Biochemist: Which surface of the target does this 90-residue minibinder cover? The target is a tyrosine-specific protein phosphatase domain-containing protein from Catellatospora.

Target sequence: MPTTAYVVVWPAPGRLAVMPRPEGGERLADEMANLRGNGVDVVVSALTAPENDALGLRGEDEAVRAAGMRFVSFPIPDFGVPDFAAYRELTGRLAEEVAEGRFVLVHCRGGIGRATVVAGGVLIRLGASAADAVAAIGAARGIPGPETEPQRAILARLAGLAGPR

Starting binder: QKLTPEEKEKNKEAYEELQNTALALARLLHPAMQSADPEIRKKAEEVKKKAMKLSYDAQDNDFAGGEVDPTEYQKEMEKVKAEAEAVAAQ

Structural biologist: Mostly loops. The binder's first helix lies along target Gly142, Ile143 and Pro144. Its second runs from target Glu149 and Arg152, past Phe79, to Arg21 and Arg109. All structures and binding outcomes here are predictions, with no experimental measurements behind them.

Biochemist: What does F63K, at the end of helix 2, do?

Structural biologist: Predicted binding is weaker. Binder Phe63 rests against target Arg21 and Glu23, whereas the lysine variant cannot be placed reliably. Losing the ring's broad surface may be the cost.

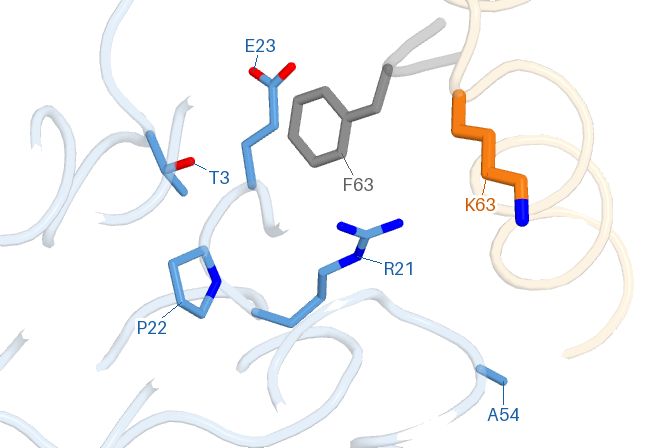
F63K overlaid on the earlier pose near target Arg21 and Glu23, with the old side chain gray, the new one orange and target residues blue. Only one of the repeated predictions is pictured each time, with dashes for its possible hydrogen bonds; the text goes by what most predictions agree on, which may be fewer bonds.

Biochemist: And arginine there, F63R?

Structural biologist: Predicted affinity decreases again. The binding mode is uncertain, but arginine's flat, charged end apparently cannot replace a neutral ring beside target Arg21.

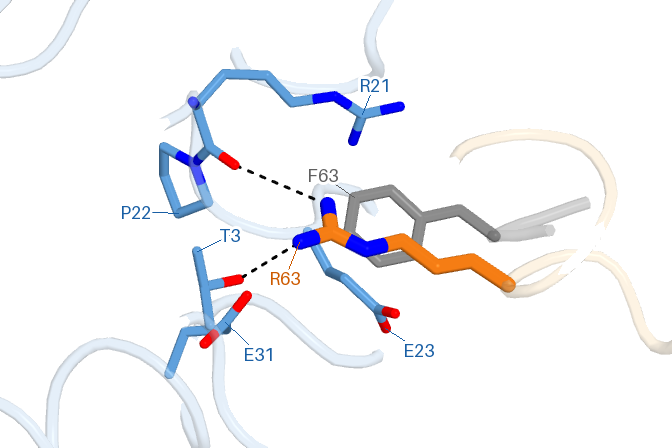
F63R beside target Arg21, Pro22 and Glu23.

Biochemist: What about A26K in helix 1?

Structural biologist: It is predicted to be severely damaging. Binder Ala26 only grazes target Ile143, and the variant has no dependable docked structure. There may be too little room for a long, charged side chain against that nonpolar loop.

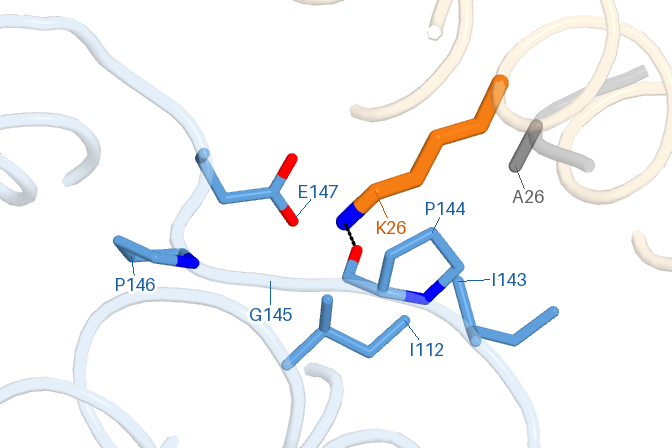
A26K with target Ile112, Ile143 and Pro144.

Biochemist: How do K49F and D60E fare together in helix 2?

Structural biologist: Predicted binding is much weaker. Binder Lys49 lies against target Phe79, while binder Asp60 forms salt bridges with target Arg21 and Arg109. The new contacts are unresolved, and neither mutation can be blamed separately.

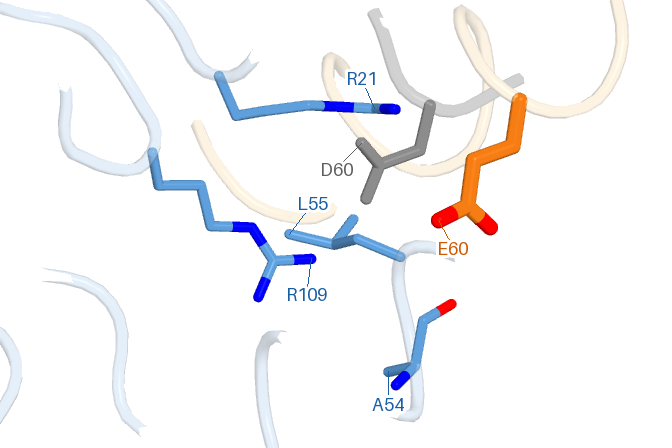
D60E near target Arg21, Leu55 and Arg109.

Biochemist: What happens with R27Y in helix 1?

Structural biologist: It is predicted to be deleterious. Binder Arg27 donates a hydrogen bond to the backbone of target Gly142. Tyrosine may not reproduce that reach and geometry, though the variant's placement is too uncertain to tell.

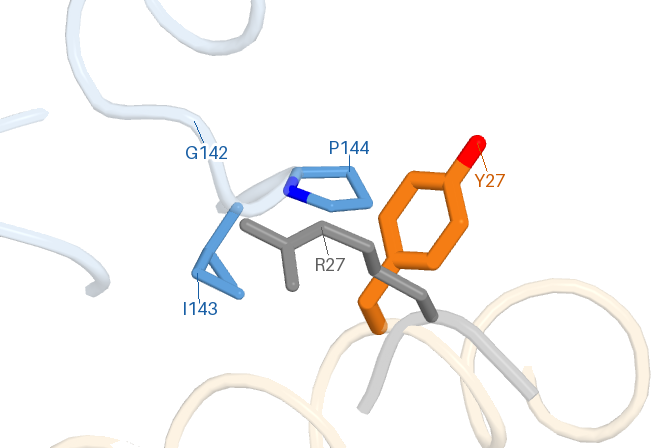
R27Y alongside target Gly142, Ile143 and Pro144.

Biochemist: And K53Y, midway along helix 2?

Structural biologist: Predicted affinity increases greatly, and this variant replaces the starting design as the running best. Both lysine and tyrosine lean on target Phe79, so the partner is unchanged. A rigid aromatic ring plausibly complements that phenylalanine better than a flexible, charged chain.

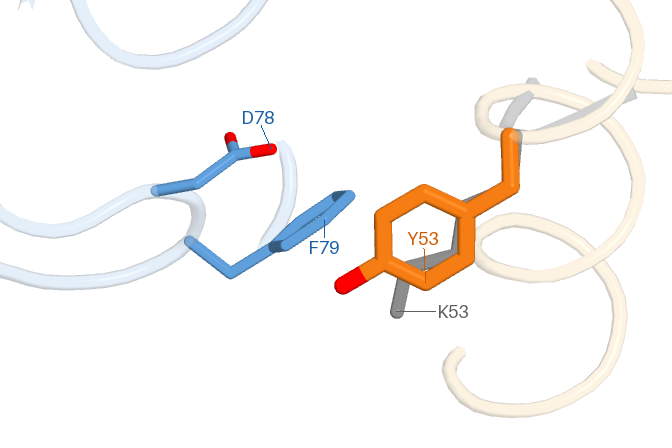
K53Y with target Asp78 and Phe79.

Biochemist: With binder Tyr53 carried forward, what does F63N do?

Structural biologist: Predicted binding is far weaker. The binder's ring covers target Arg21 and Glu23, but asparagine merely brushes Glu23, and added packing of binder Tyr56 on target Gly110 does not compensate. Together with the lysine and arginine variants, this suggests a need for broad, nonpolar surface here.

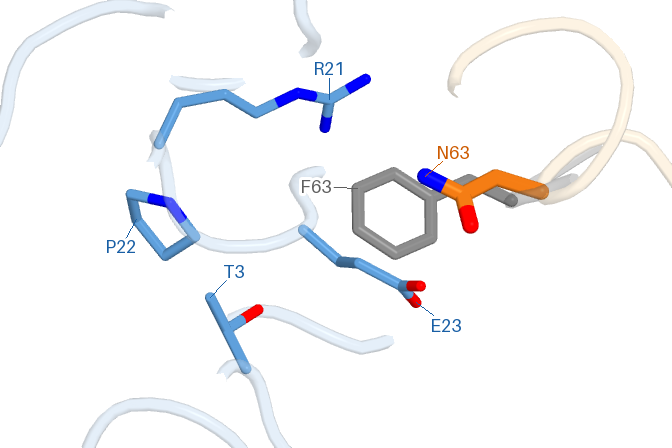
F63N near target Arg21, Pro22 and Glu23.

Biochemist: How about D60M in helix 2?

Structural biologist: Predicted affinity decreases sharply. No trustworthy complex emerges, but uncharged methionine cannot keep binder Asp60's salt bridges to target Arg21 and Arg109, which probably explains the loss.

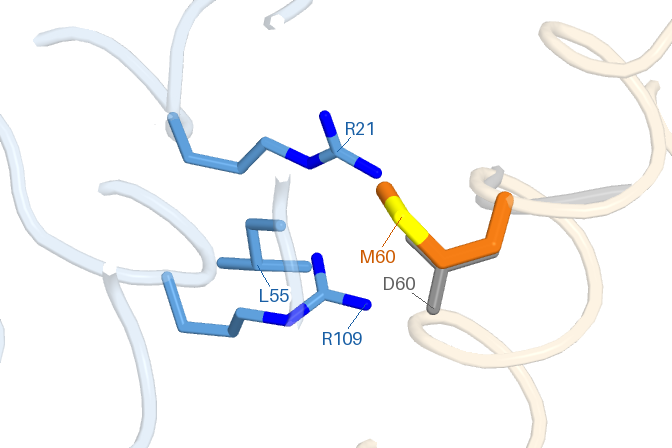
D60M overlaid on the earlier pose, with target Arg21, Leu55 and Arg109.

Biochemist: What comes of L23F in helix 1 with R41A in helix 2?

Structural biologist: The pair is predicted to be highly deleterious. Binder Phe23 contacts target Ile143 just as leucine does, while binder Ala41 gives up arginine's salt bridge to target Glu149. Binder Tyr56 gains contact with target Gly110. The extra bulk, the missing charge or both could be responsible.

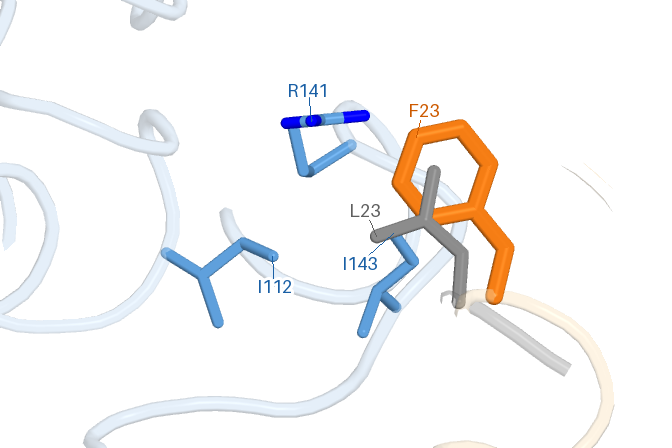
L23F among target Ile112, Arg141 and Ile143.

Biochemist: What about K48Y in helix 2?

Structural biologist: Predicted binding is stronger, so it joins the running best. Binder Lys48 hydrogen-bonds to the backbone of target Pro144; tyrosine instead nestles against target Phe79 and Glu147 and hydrogen-bonds to the latter. A ring with a polar tip seems suited to this mixed surface.

Elsewhere, binder Met33 and Gln34 pick up contacts with target Arg152, and binder Tyr53 hydrogen-bonds to target Asp78. In exchange, binder Arg41 and Glu45 lose their bonds to target Glu149, and binder Met52 loosens against target Ile112.

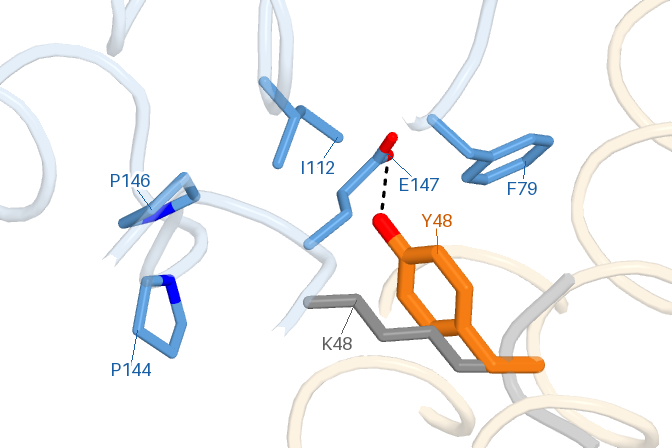
K48Y with target Phe79, Pro144 and Glu147.

Biochemist: And Q59E, farther along that helix?

Structural biologist: It is predicted to be neutral, so the running best stands. Binder Gln59's hydrogen bond to target Arg109 gives way to salt bridges with target Arg21 and Arg109, while binder Tyr53 loses its bond to target Asp78. The cost of stripping water from the charges may offset the new attraction.

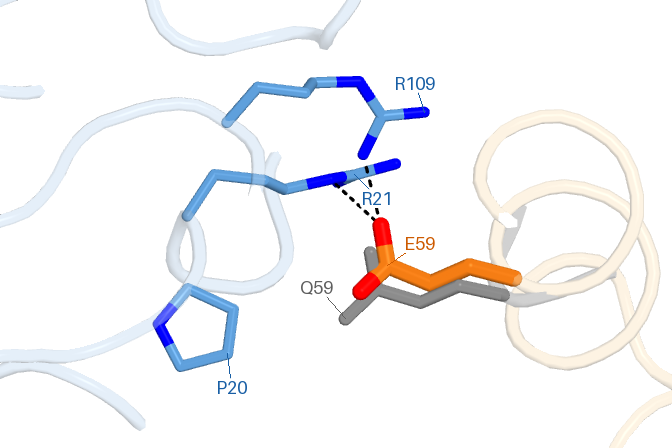
Q59E facing target Arg21 and Arg109.

Biochemist: What does A89K do in helix 3?

Structural biologist: Predicted affinity is essentially unchanged, and the mutation is not kept. Neither residue makes a lasting contact with the target.

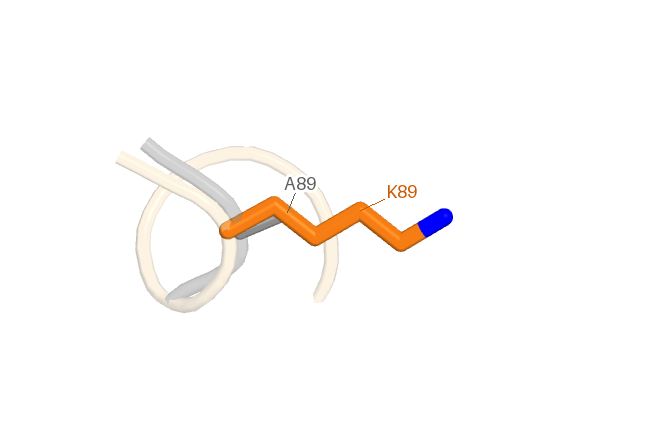
A89K, with no target residue near enough to draw.

Biochemist: How do Y48E and M52F fare in helix 2?

Structural biologist: Together they are predicted to be very damaging. Binder Tyr48 engages target Phe79 and Glu147, and binder Met52 skims target Ile112; the variant has no reliable placement. Glutamate might repel target Glu147, or phenylalanine might crowd the interface, but their effects cannot be separated.

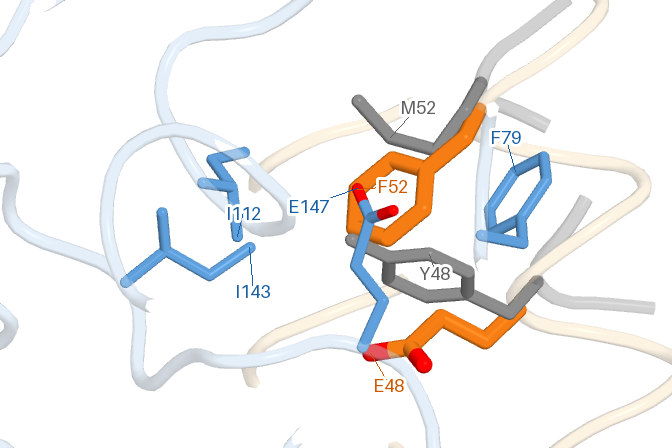
Y48E and M52F with target Phe79, Ile112 and Glu147.

Biochemist: And M52L on its own?

Structural biologist: Predicted binding is much weaker. Leucine trades methionine's light touch on target Ile112 for packing against target Phe79. Binder Tyr48 loses its contact with that ring, and binder Met33 and Gln34 lose theirs with target Arg152. The branched side chain may disturb a fit that flexible methionine allows.

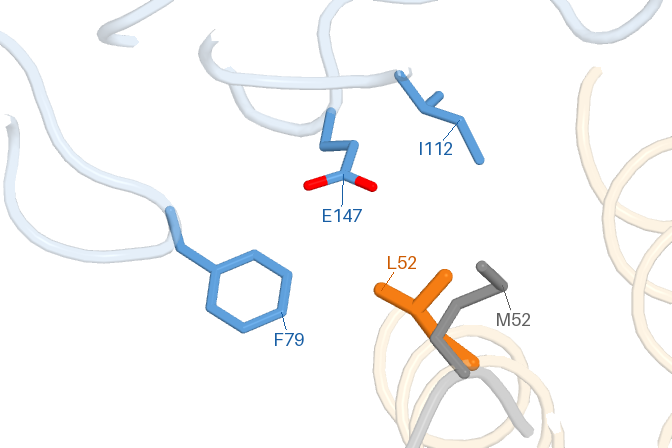
M52L among target Phe79, Ile112 and Glu147.

Biochemist: What about D62Y, near the end of helix 2?

Structural biologist: It is predicted to be tolerated, with no clear gain, and is left behind. Neither residue steadily engages the target. Binder Met33, Tyr48 and Tyr53 lose contacts with target Arg152, Phe79 and Asp78, respectively, so contacts alone do not explain the unchanged outcome.

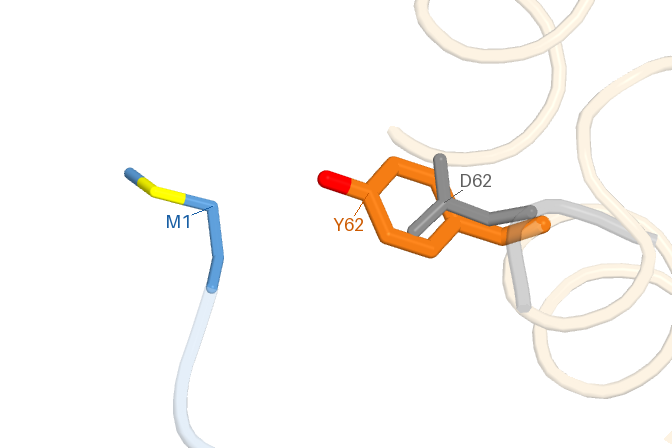
D62Y with target Met1.

Biochemist: What happens when M33K in helix 1 accompanies Q59E?

Structural biologist: The combination is predicted to be beneficial, and both enter the running best. Binder Met33 rests on target Glu147; lysine instead hydrogen-bonds to that residue's backbone, keeping its own backbone bond to target Arg152. Binder Glu59 again bridges target Arg21 and Arg109. Binder Glu45 regains contacts with target Thr148 and Glu149, while binder Tyr53 and Tyr56 lose theirs with target Asp78 and Gly110. Since Q59E alone is predicted to be neutral, M33K appears to make the difference, by itself or in cooperation with it.

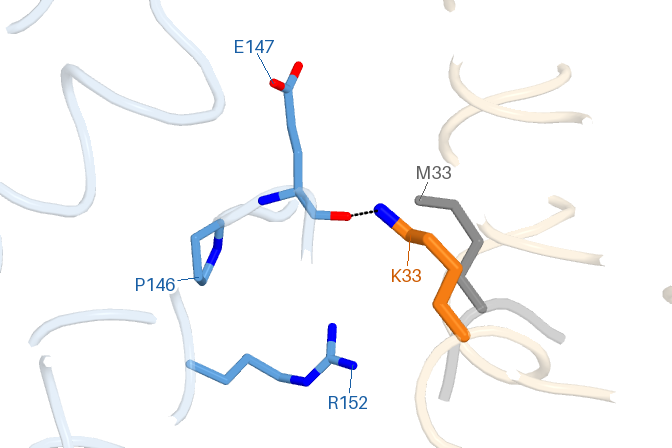
M33K beside target Pro146, Glu147 and Arg152.

Biochemist: And E45N with Y48K, both in helix 2?

Structural biologist: Predicted affinity decreases steeply. Binder Glu45 sits against target Thr148 and accepts a hydrogen bond from target Glu149's backbone, while binder Tyr48 spans target Phae79 and Glu147. The variant's arrangement is uncertain; losing the carboxylate, the ring or both may undermine this patch.

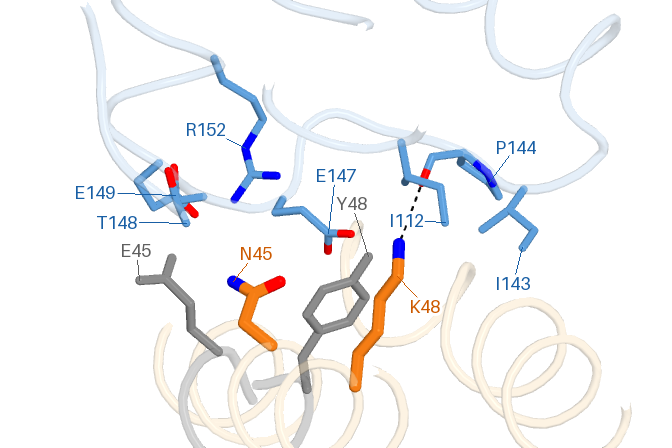
E45N and Y48K near target Glu147, Thr148, Glu149 and Arg152.

Biochemist: Which design is best overall?

Structural biologist: The one carrying M33K, K48Y, K53Y and Q59E. Its predicted binding is far stronger than the starting design's, and its interface is modelled with confidence.

Final binder: QKLTPEEKEKNKEAYEELQNTALALARLLHPAKQSADPEIRKKAEEVYKKAMYLSYDAEDNDFAGGEVDPTEYQKEMEKVKAEAEAVAAQ

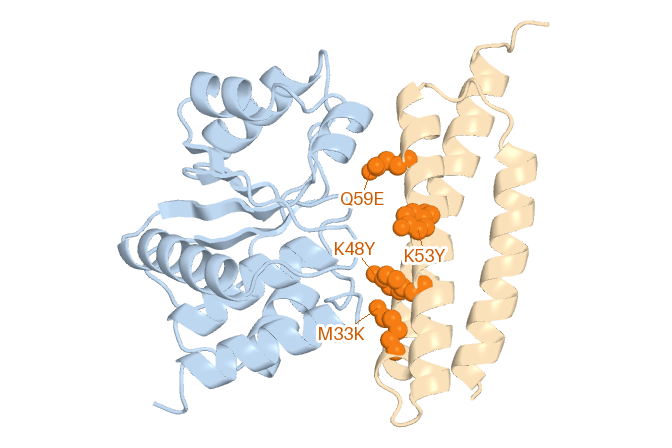
The final complex, with the target pale blue, the binder pale orange and side chains that differ from the start as orange spheres.

Biochemist: So what does this target want from a binder?

Structural biologist: The predictions favor aromatic rings around target Phe79, supplied by binder Tyr53 and Tyr48, with Tyr48 also hydrogen-bonding to target Glu147. By target Arg21 and Arg109, they favor acidic binder Asp60 and the nearby ring of binder Phe63. A second acid, binder Glu59, shows a predicted gain only alongside binder Lys33, which reaches the target's backbone.

In the final model, binder Leu23, Arg27 and His30 line the target loop from Gly142 to Pro144, and binder Arg41 and Glu45 engage target Glu149. The predictions also favor keeping binder Ala26 small and Met52 flexible. They argue against polar replacements for binder Phe63, removing Asp60's charge, or exchanging Arg27 for tyrosine, and offer no gain from the mutations at binder positions that lack steady target contact.